User: The target is a dinitrogenase iron-molybdenum cofactor biosynthesis protein from Bacillota.

Target sequence: MKIAIPVDENKAETSVCVSFGRAPYFMLYDTDNNQMDYIINTATEAQGGAGLKAAQLLVDNGADILLTVRCGQNAADVLKAANVKIYKTEYSGLNENLAAFWEGKLTLMTQFHAGFHGNQ

Starting nanobody, numbered sequentially: QVQLVESVGGLVQPGDSLRLSCAASGPTSSILAMAWFRQVPGKEREFVSHILFFGNTDYADSVEGRFTISRDSAKRTVYLQMNTLAPEDTAAYYCAANSTLYNILTSPSQYSSWGQGTLVTVSS

Reply: All structures and outcomes here are computed predictions, not measurements.

User: Is the nanobody improved by L32->F + L52->Y + F53->M?

Reply: It appears not; predicted binding worsens sharply. Originally, CDR1's L32 lies against target helix residues N95, L98 and A99, while CDR2's L52 and F53 meet target N34 and W102. The variant has no reliable placement; the larger rings may crowd the interface.

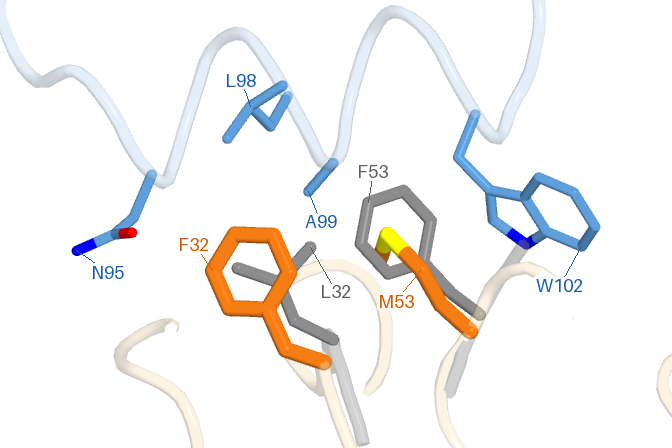
L32->F and F53->M near target N95, L98, A99 and W102, with old side chains gray, new ones orange and target residues blue. Here and below, any dashes link polar atoms that lie close in one sampled model; only those that persist from model to model count as bonds in the text.

User: Which binds more tightly, S30->R + F54->W + T100->P or the template, the best design so far?

Reply: The template, by a wide predicted margin; the variant's position is uncertain. Binder S30 only grazes target A99, but F54 nestles among target I3, Y29, T31 and W102, where tryptophan may not fit. Proline also removes CDR3 T100's hydroxyl, a hydrogen-bond partner for target E13.

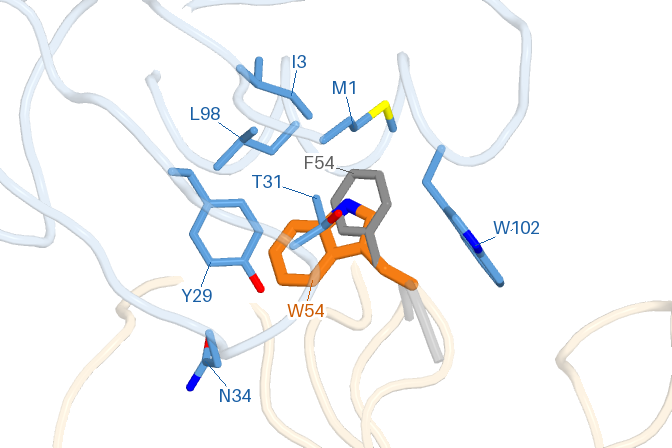
F54->W overlaid on the template's pose, near target I3, Y29, T31 and W102.

User: Should S99->V + Y102->F go into affinity maturation?

Reply: No; modelled binding falls steeply, with no dependable pose. In CDR3, S99 brushes target N95, while Y102 touches target A12 and bonds through its backbone to target N34. Phenylalanine could keep both, so these contacts don't explain the loss.

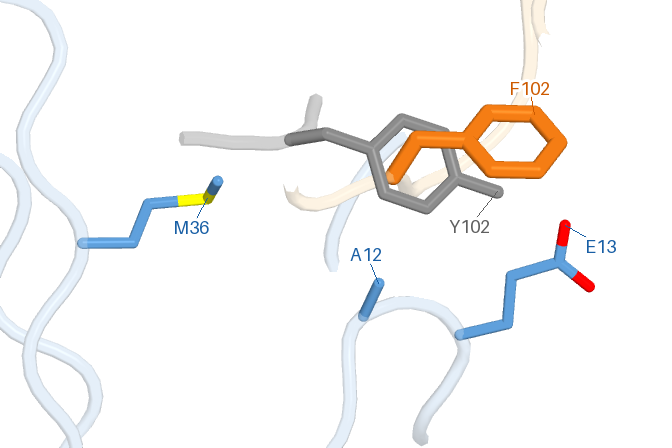
Y102->F overlaid on the template's pose, near target A12, E13 and M36.

User: Does L32->R + F54->I help?

Reply: Apparently not; predicted binding is much worse and the docking uncertain. Arginine brings charge to the largely nonpolar helix patch at target L98 and A99, and isoleucine removes the ring beside target Y29 and W102. Either could be responsible.

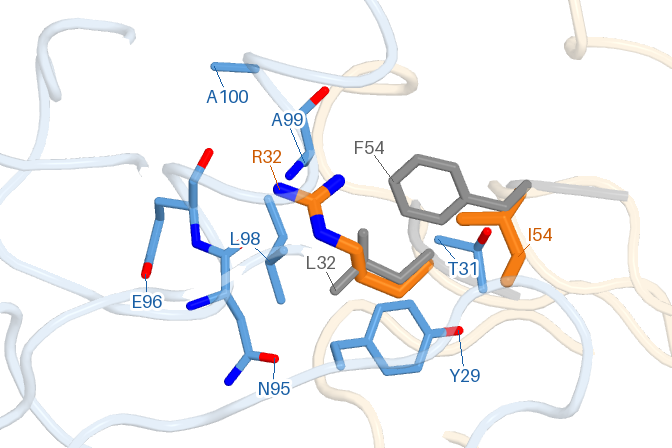
F54->I and L32->R overlaid on the template's pose, near target Y29, T31, L98 and A99.

User: How does N56->R + N103->R compare with the template?

Reply: The template is predicted to bind far better. Binder N56 hydrogen-bonds to target D32's backbone, and binder N103 to target N34 and M36. The variant finds no clear pose; arginine may be too long for these close polar contacts.

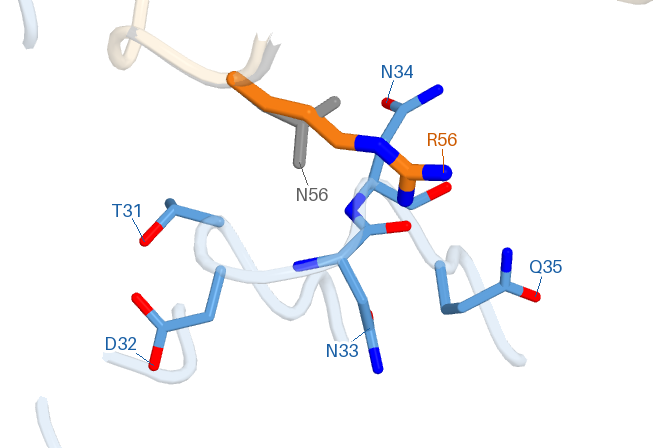
N56->R overlaid on the template's pose, near target D32, N33 and N34.

User: Is L52->T + F53->A worth maturing?

Reply: Yes; it boosts predicted binding and becomes the template. Binder T52 only skims target Y29 and N34, where leucine rested against N34. Binder A53 still touches target W102, though without the backbone hydrogen bond in this model. Less bulk may let CDR2 settle better, but neither substitution is tested alone.

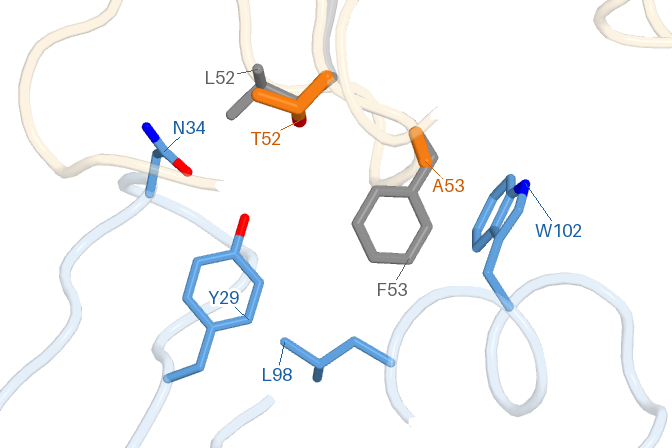
F53->A and L52->T near target Y29, N34 and W102.

User: Is the binder improved by L32->H + T52->Q + F54->Q?

Reply: It appears not; computed binding drops heavily, leaving no trustworthy pose. Binder F54 now contacts target M1 and F101 as well as its earlier partners. Making it and binder L32 polar probably sacrifices hydrophobic burial, while glutamine lengthens position 52 beside target N34.

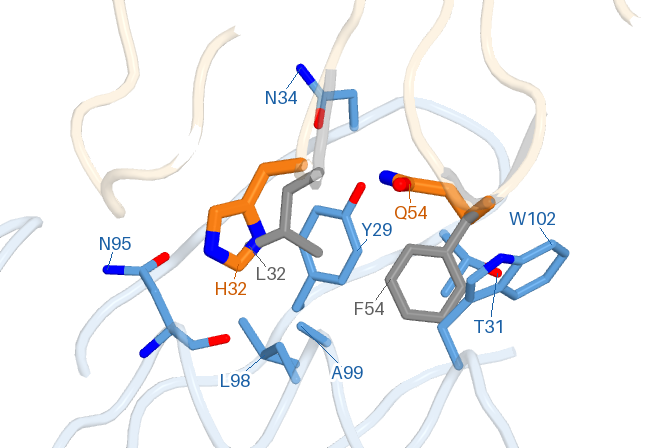
F54->Q and L32->H overlaid on the template's pose, near target Y29, L98 and W102.

User: Which binds tighter, S30->G + Y102->I or the template?

Reply: The template, by far, in the predictions. Binder G30 gains a backbone hydrogen bond to target E103, and I102 keeps the one to target N34. However, binder I102 loses tyrosine's contact with target A12, and T100 stops leaning on target A12 and E13. Loosening that edge may outweigh the gains, which include contacts with target D32 and L98.

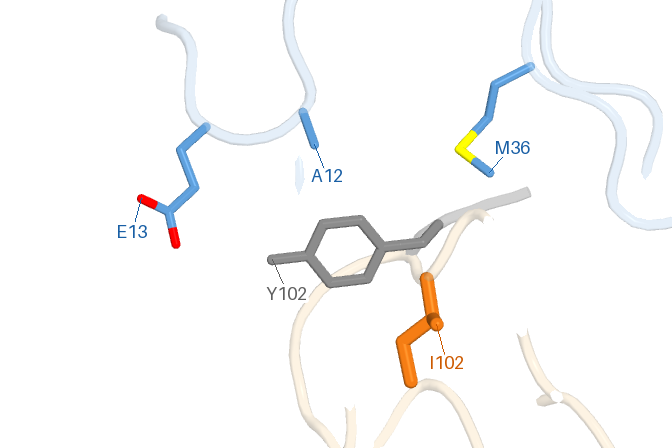
Y102->I near target A12, E13 and M36.

User: Should L32->F + L105->M go forward?

Reply: No; it badly undermines predicted binding, and the placement is unreliable. CDR3's L105 hardly reaches target N34, so suspicion falls on the larger ring replacing binder L32 against the target helix.

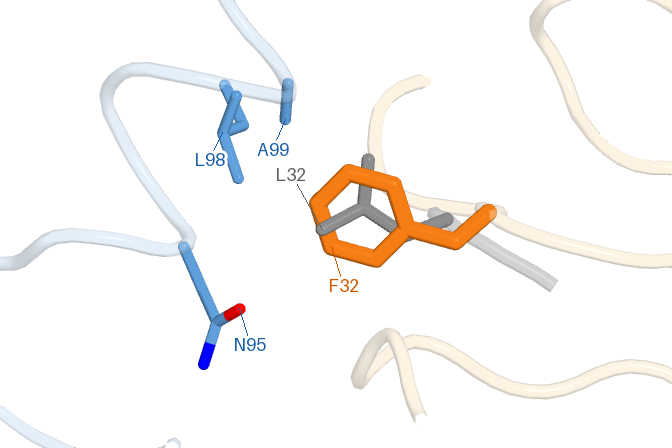
L32->F near target N95, L98 and A99.

User: Does S29->F + T100->V improve the binder?

Reply: It appears so; predicted binding improves, making this the template. CDR1 position 29 trades contact with target E103 for E96. Binder V100 keeps target E13 and N95, losing the A12 contact and E13 hydrogen bond, while binder N56 gains contact with target D32. Valine preserves threonine's branched shape, which may matter more than the hydroxyl, though F29 could supply the gain.

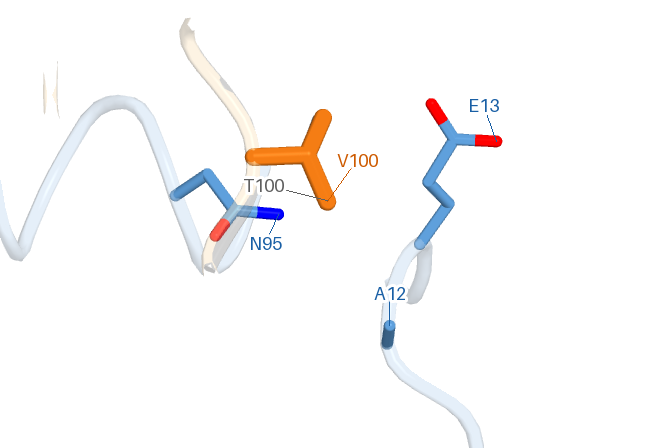
T100->V near target A12, E13 and N95.

User: How does T52->L + D58->K + S99->T compare?

Reply: The variant is predicted to bind more tightly and becomes the template. The restored L52 meets target N34, as threonine does in the outgoing template. Binder position 58 has no steady contact either way, and 99 still just brushes target N95. Binder N56 shifts its hydrogen bond from target D32's backbone to T31's, and A53 loses an on-and-off backbone bond to target W102. These contacts don't explain the gain.

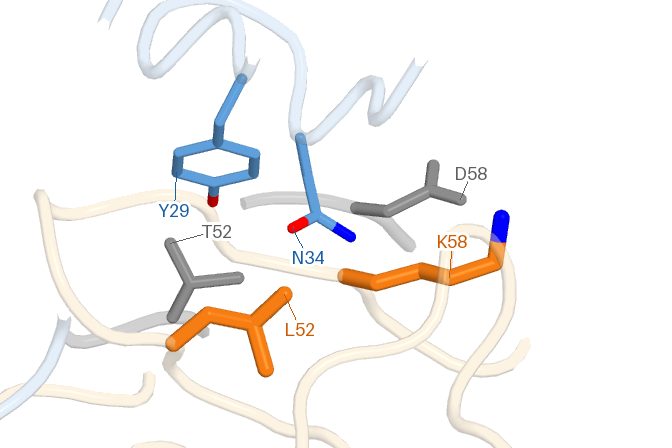
T52->L and D58->K, shown with target Y29 and N34.

User: Does F29->M + A53->S + V100->S belong in the maturation round?

Reply: No; expected binding plummets, and no pose is convincing. In this template, binder F29 touches the target only lightly, A53 meets target W102, and V100 meets target A12, E13 and N95. Two serines may weaken those nonpolar side-chain contacts.

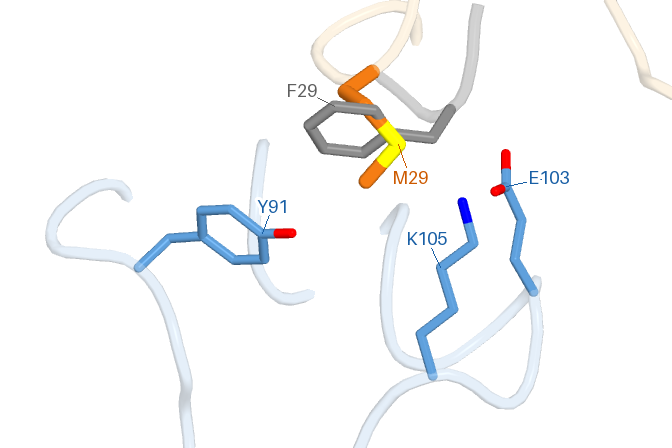
F29->M near target Y91, E103 and K105.

User: Is L32->M + V100->L an improvement?

Reply: Seemingly not; modelled binding is far weaker, with uncertain docking. Both binder positions flank target N95 and stay hydrophobic, which suggests that shape matters too.

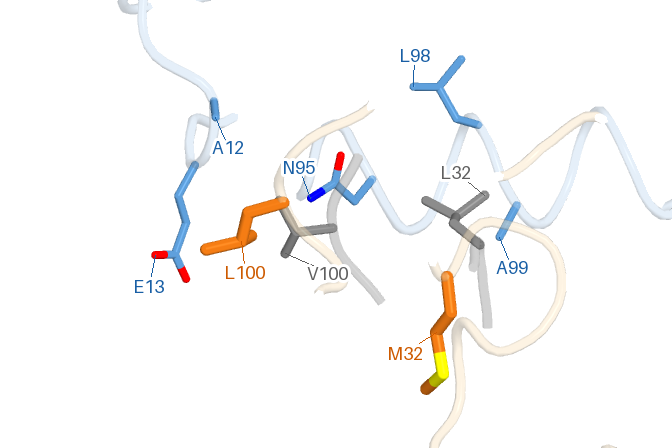
V100->L and L32->M near target A12, E13, N95 and L98.

User: Which binds better, L101->F + N103->R or the template?

Reply: The template has a large predicted lead. Binder L101 sits against target Y29 and M36 and backbone-bonds to target N95; binder N103 lies along target Q35 and M36. The variant cannot be placed reliably, perhaps because both replacements crowd that strand.

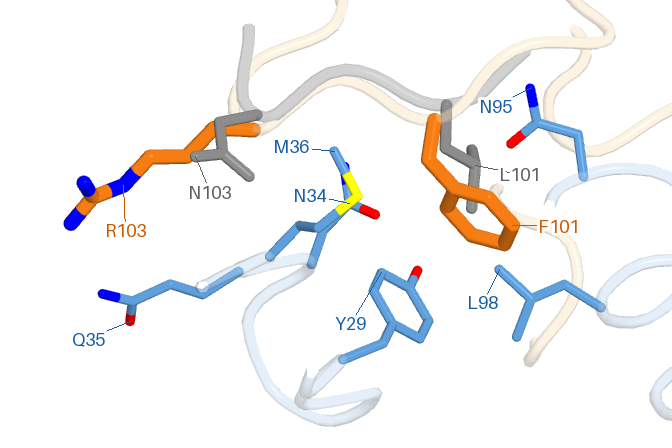
L101->F and N103->R near target Y29, Q35, M36 and N95.

User: Should I31->L + L52->M be taken forward?

Reply: No; predicted binding suffers greatly and the pose is unresolved. CDR1's I31 just grazes target W102, and binder L52 touches target N34. Such modest contacts don't explain so large a loss.

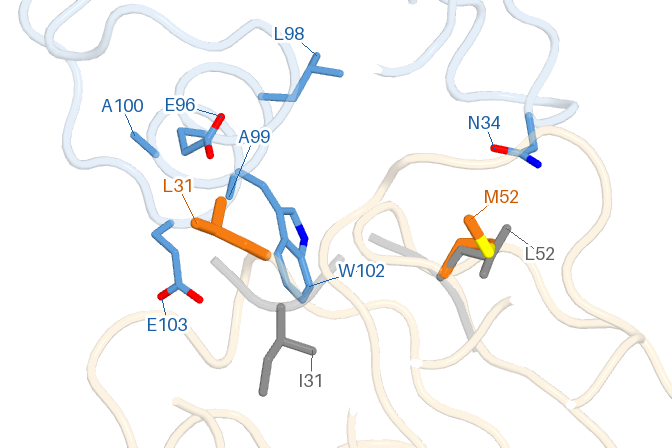
I31->L and L52->M overlaid on the template's pose, near target N34 and W102.

User: Does F54->K + L101->V improve things?

Reply: It appears not; computed binding collapses, with no clear pose. Lysine would put charge in binder F54's hydrophobic pocket, and valine may fall short of target Y29 and M36.

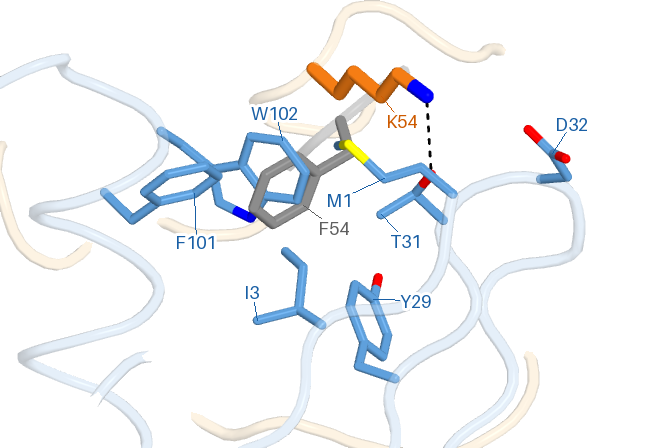
F54->K near target I3, Y29, F101 and W102.

User: How does L32->G + L52->I compare with the template?

Reply: The template is predicted to bind much more tightly; the variant's docking is doubtful. Glycine removes the side chain covering target L98 and A99, and isoleucine moves the branch point beside target N34.

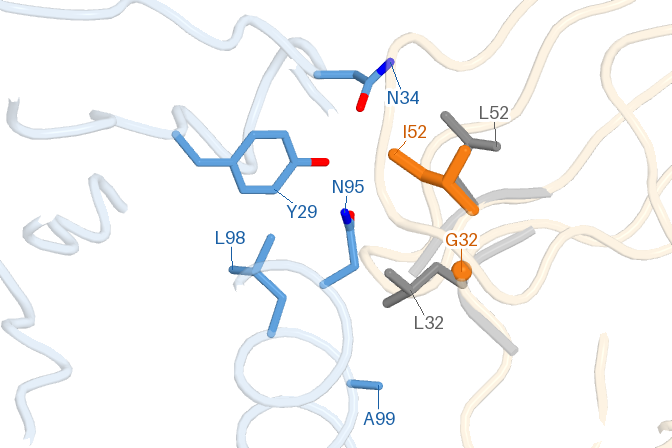
L32->G and L52->I overlaid on the template's pose, near target N34, L98 and A99.

User: Which design is best overall, and what does this target want?

Reply: The best carries S29->F + F53->A + D58->K + S99->T + T100->V, with a confidently modelled interface and far better predicted binding than the start.

Final sequence: QVQLVESVGGLVQPGDSLRLSCAASGPTFSILAMAWFRQVPGKEREFVSHILAFGNTKYADSVEGRFTISRDSAKRTVYLQMNTLAPEDTAAYYCAANTVLYNILTSPSQYSSWGQGTLVTVSS

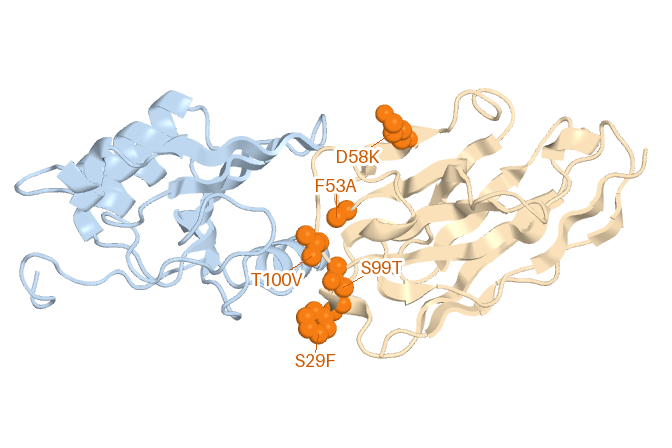
The final complex, target pale blue and binder pale orange, with side chains that differ from the start as orange spheres.

The predictions favor closely fitted hydrophobic side chains on the binder: L32 against the target helix, F54 in the pocket around target I3, Y29, F101 and W102, and L101 against target Y29 and M36. They also favor a small A53 beside target W102, a branched V100 beside target E13 and N95, and leucine or threonine at binder position 52.

Around this core, binder N56, Y102 and N103 hydrogen-bond to target T31, N34 and M36, respectively. Framework R71 and K75 contact target W102, and R76 forms a salt bridge with target E103, though these three are never varied.

Avoid added bulk or charge at binder positions 32, 54, 56, 101 and 103, and avoid trimming L32, F54, L101 or Y102. Because every step combines substitutions, these single-position preferences remain inferences.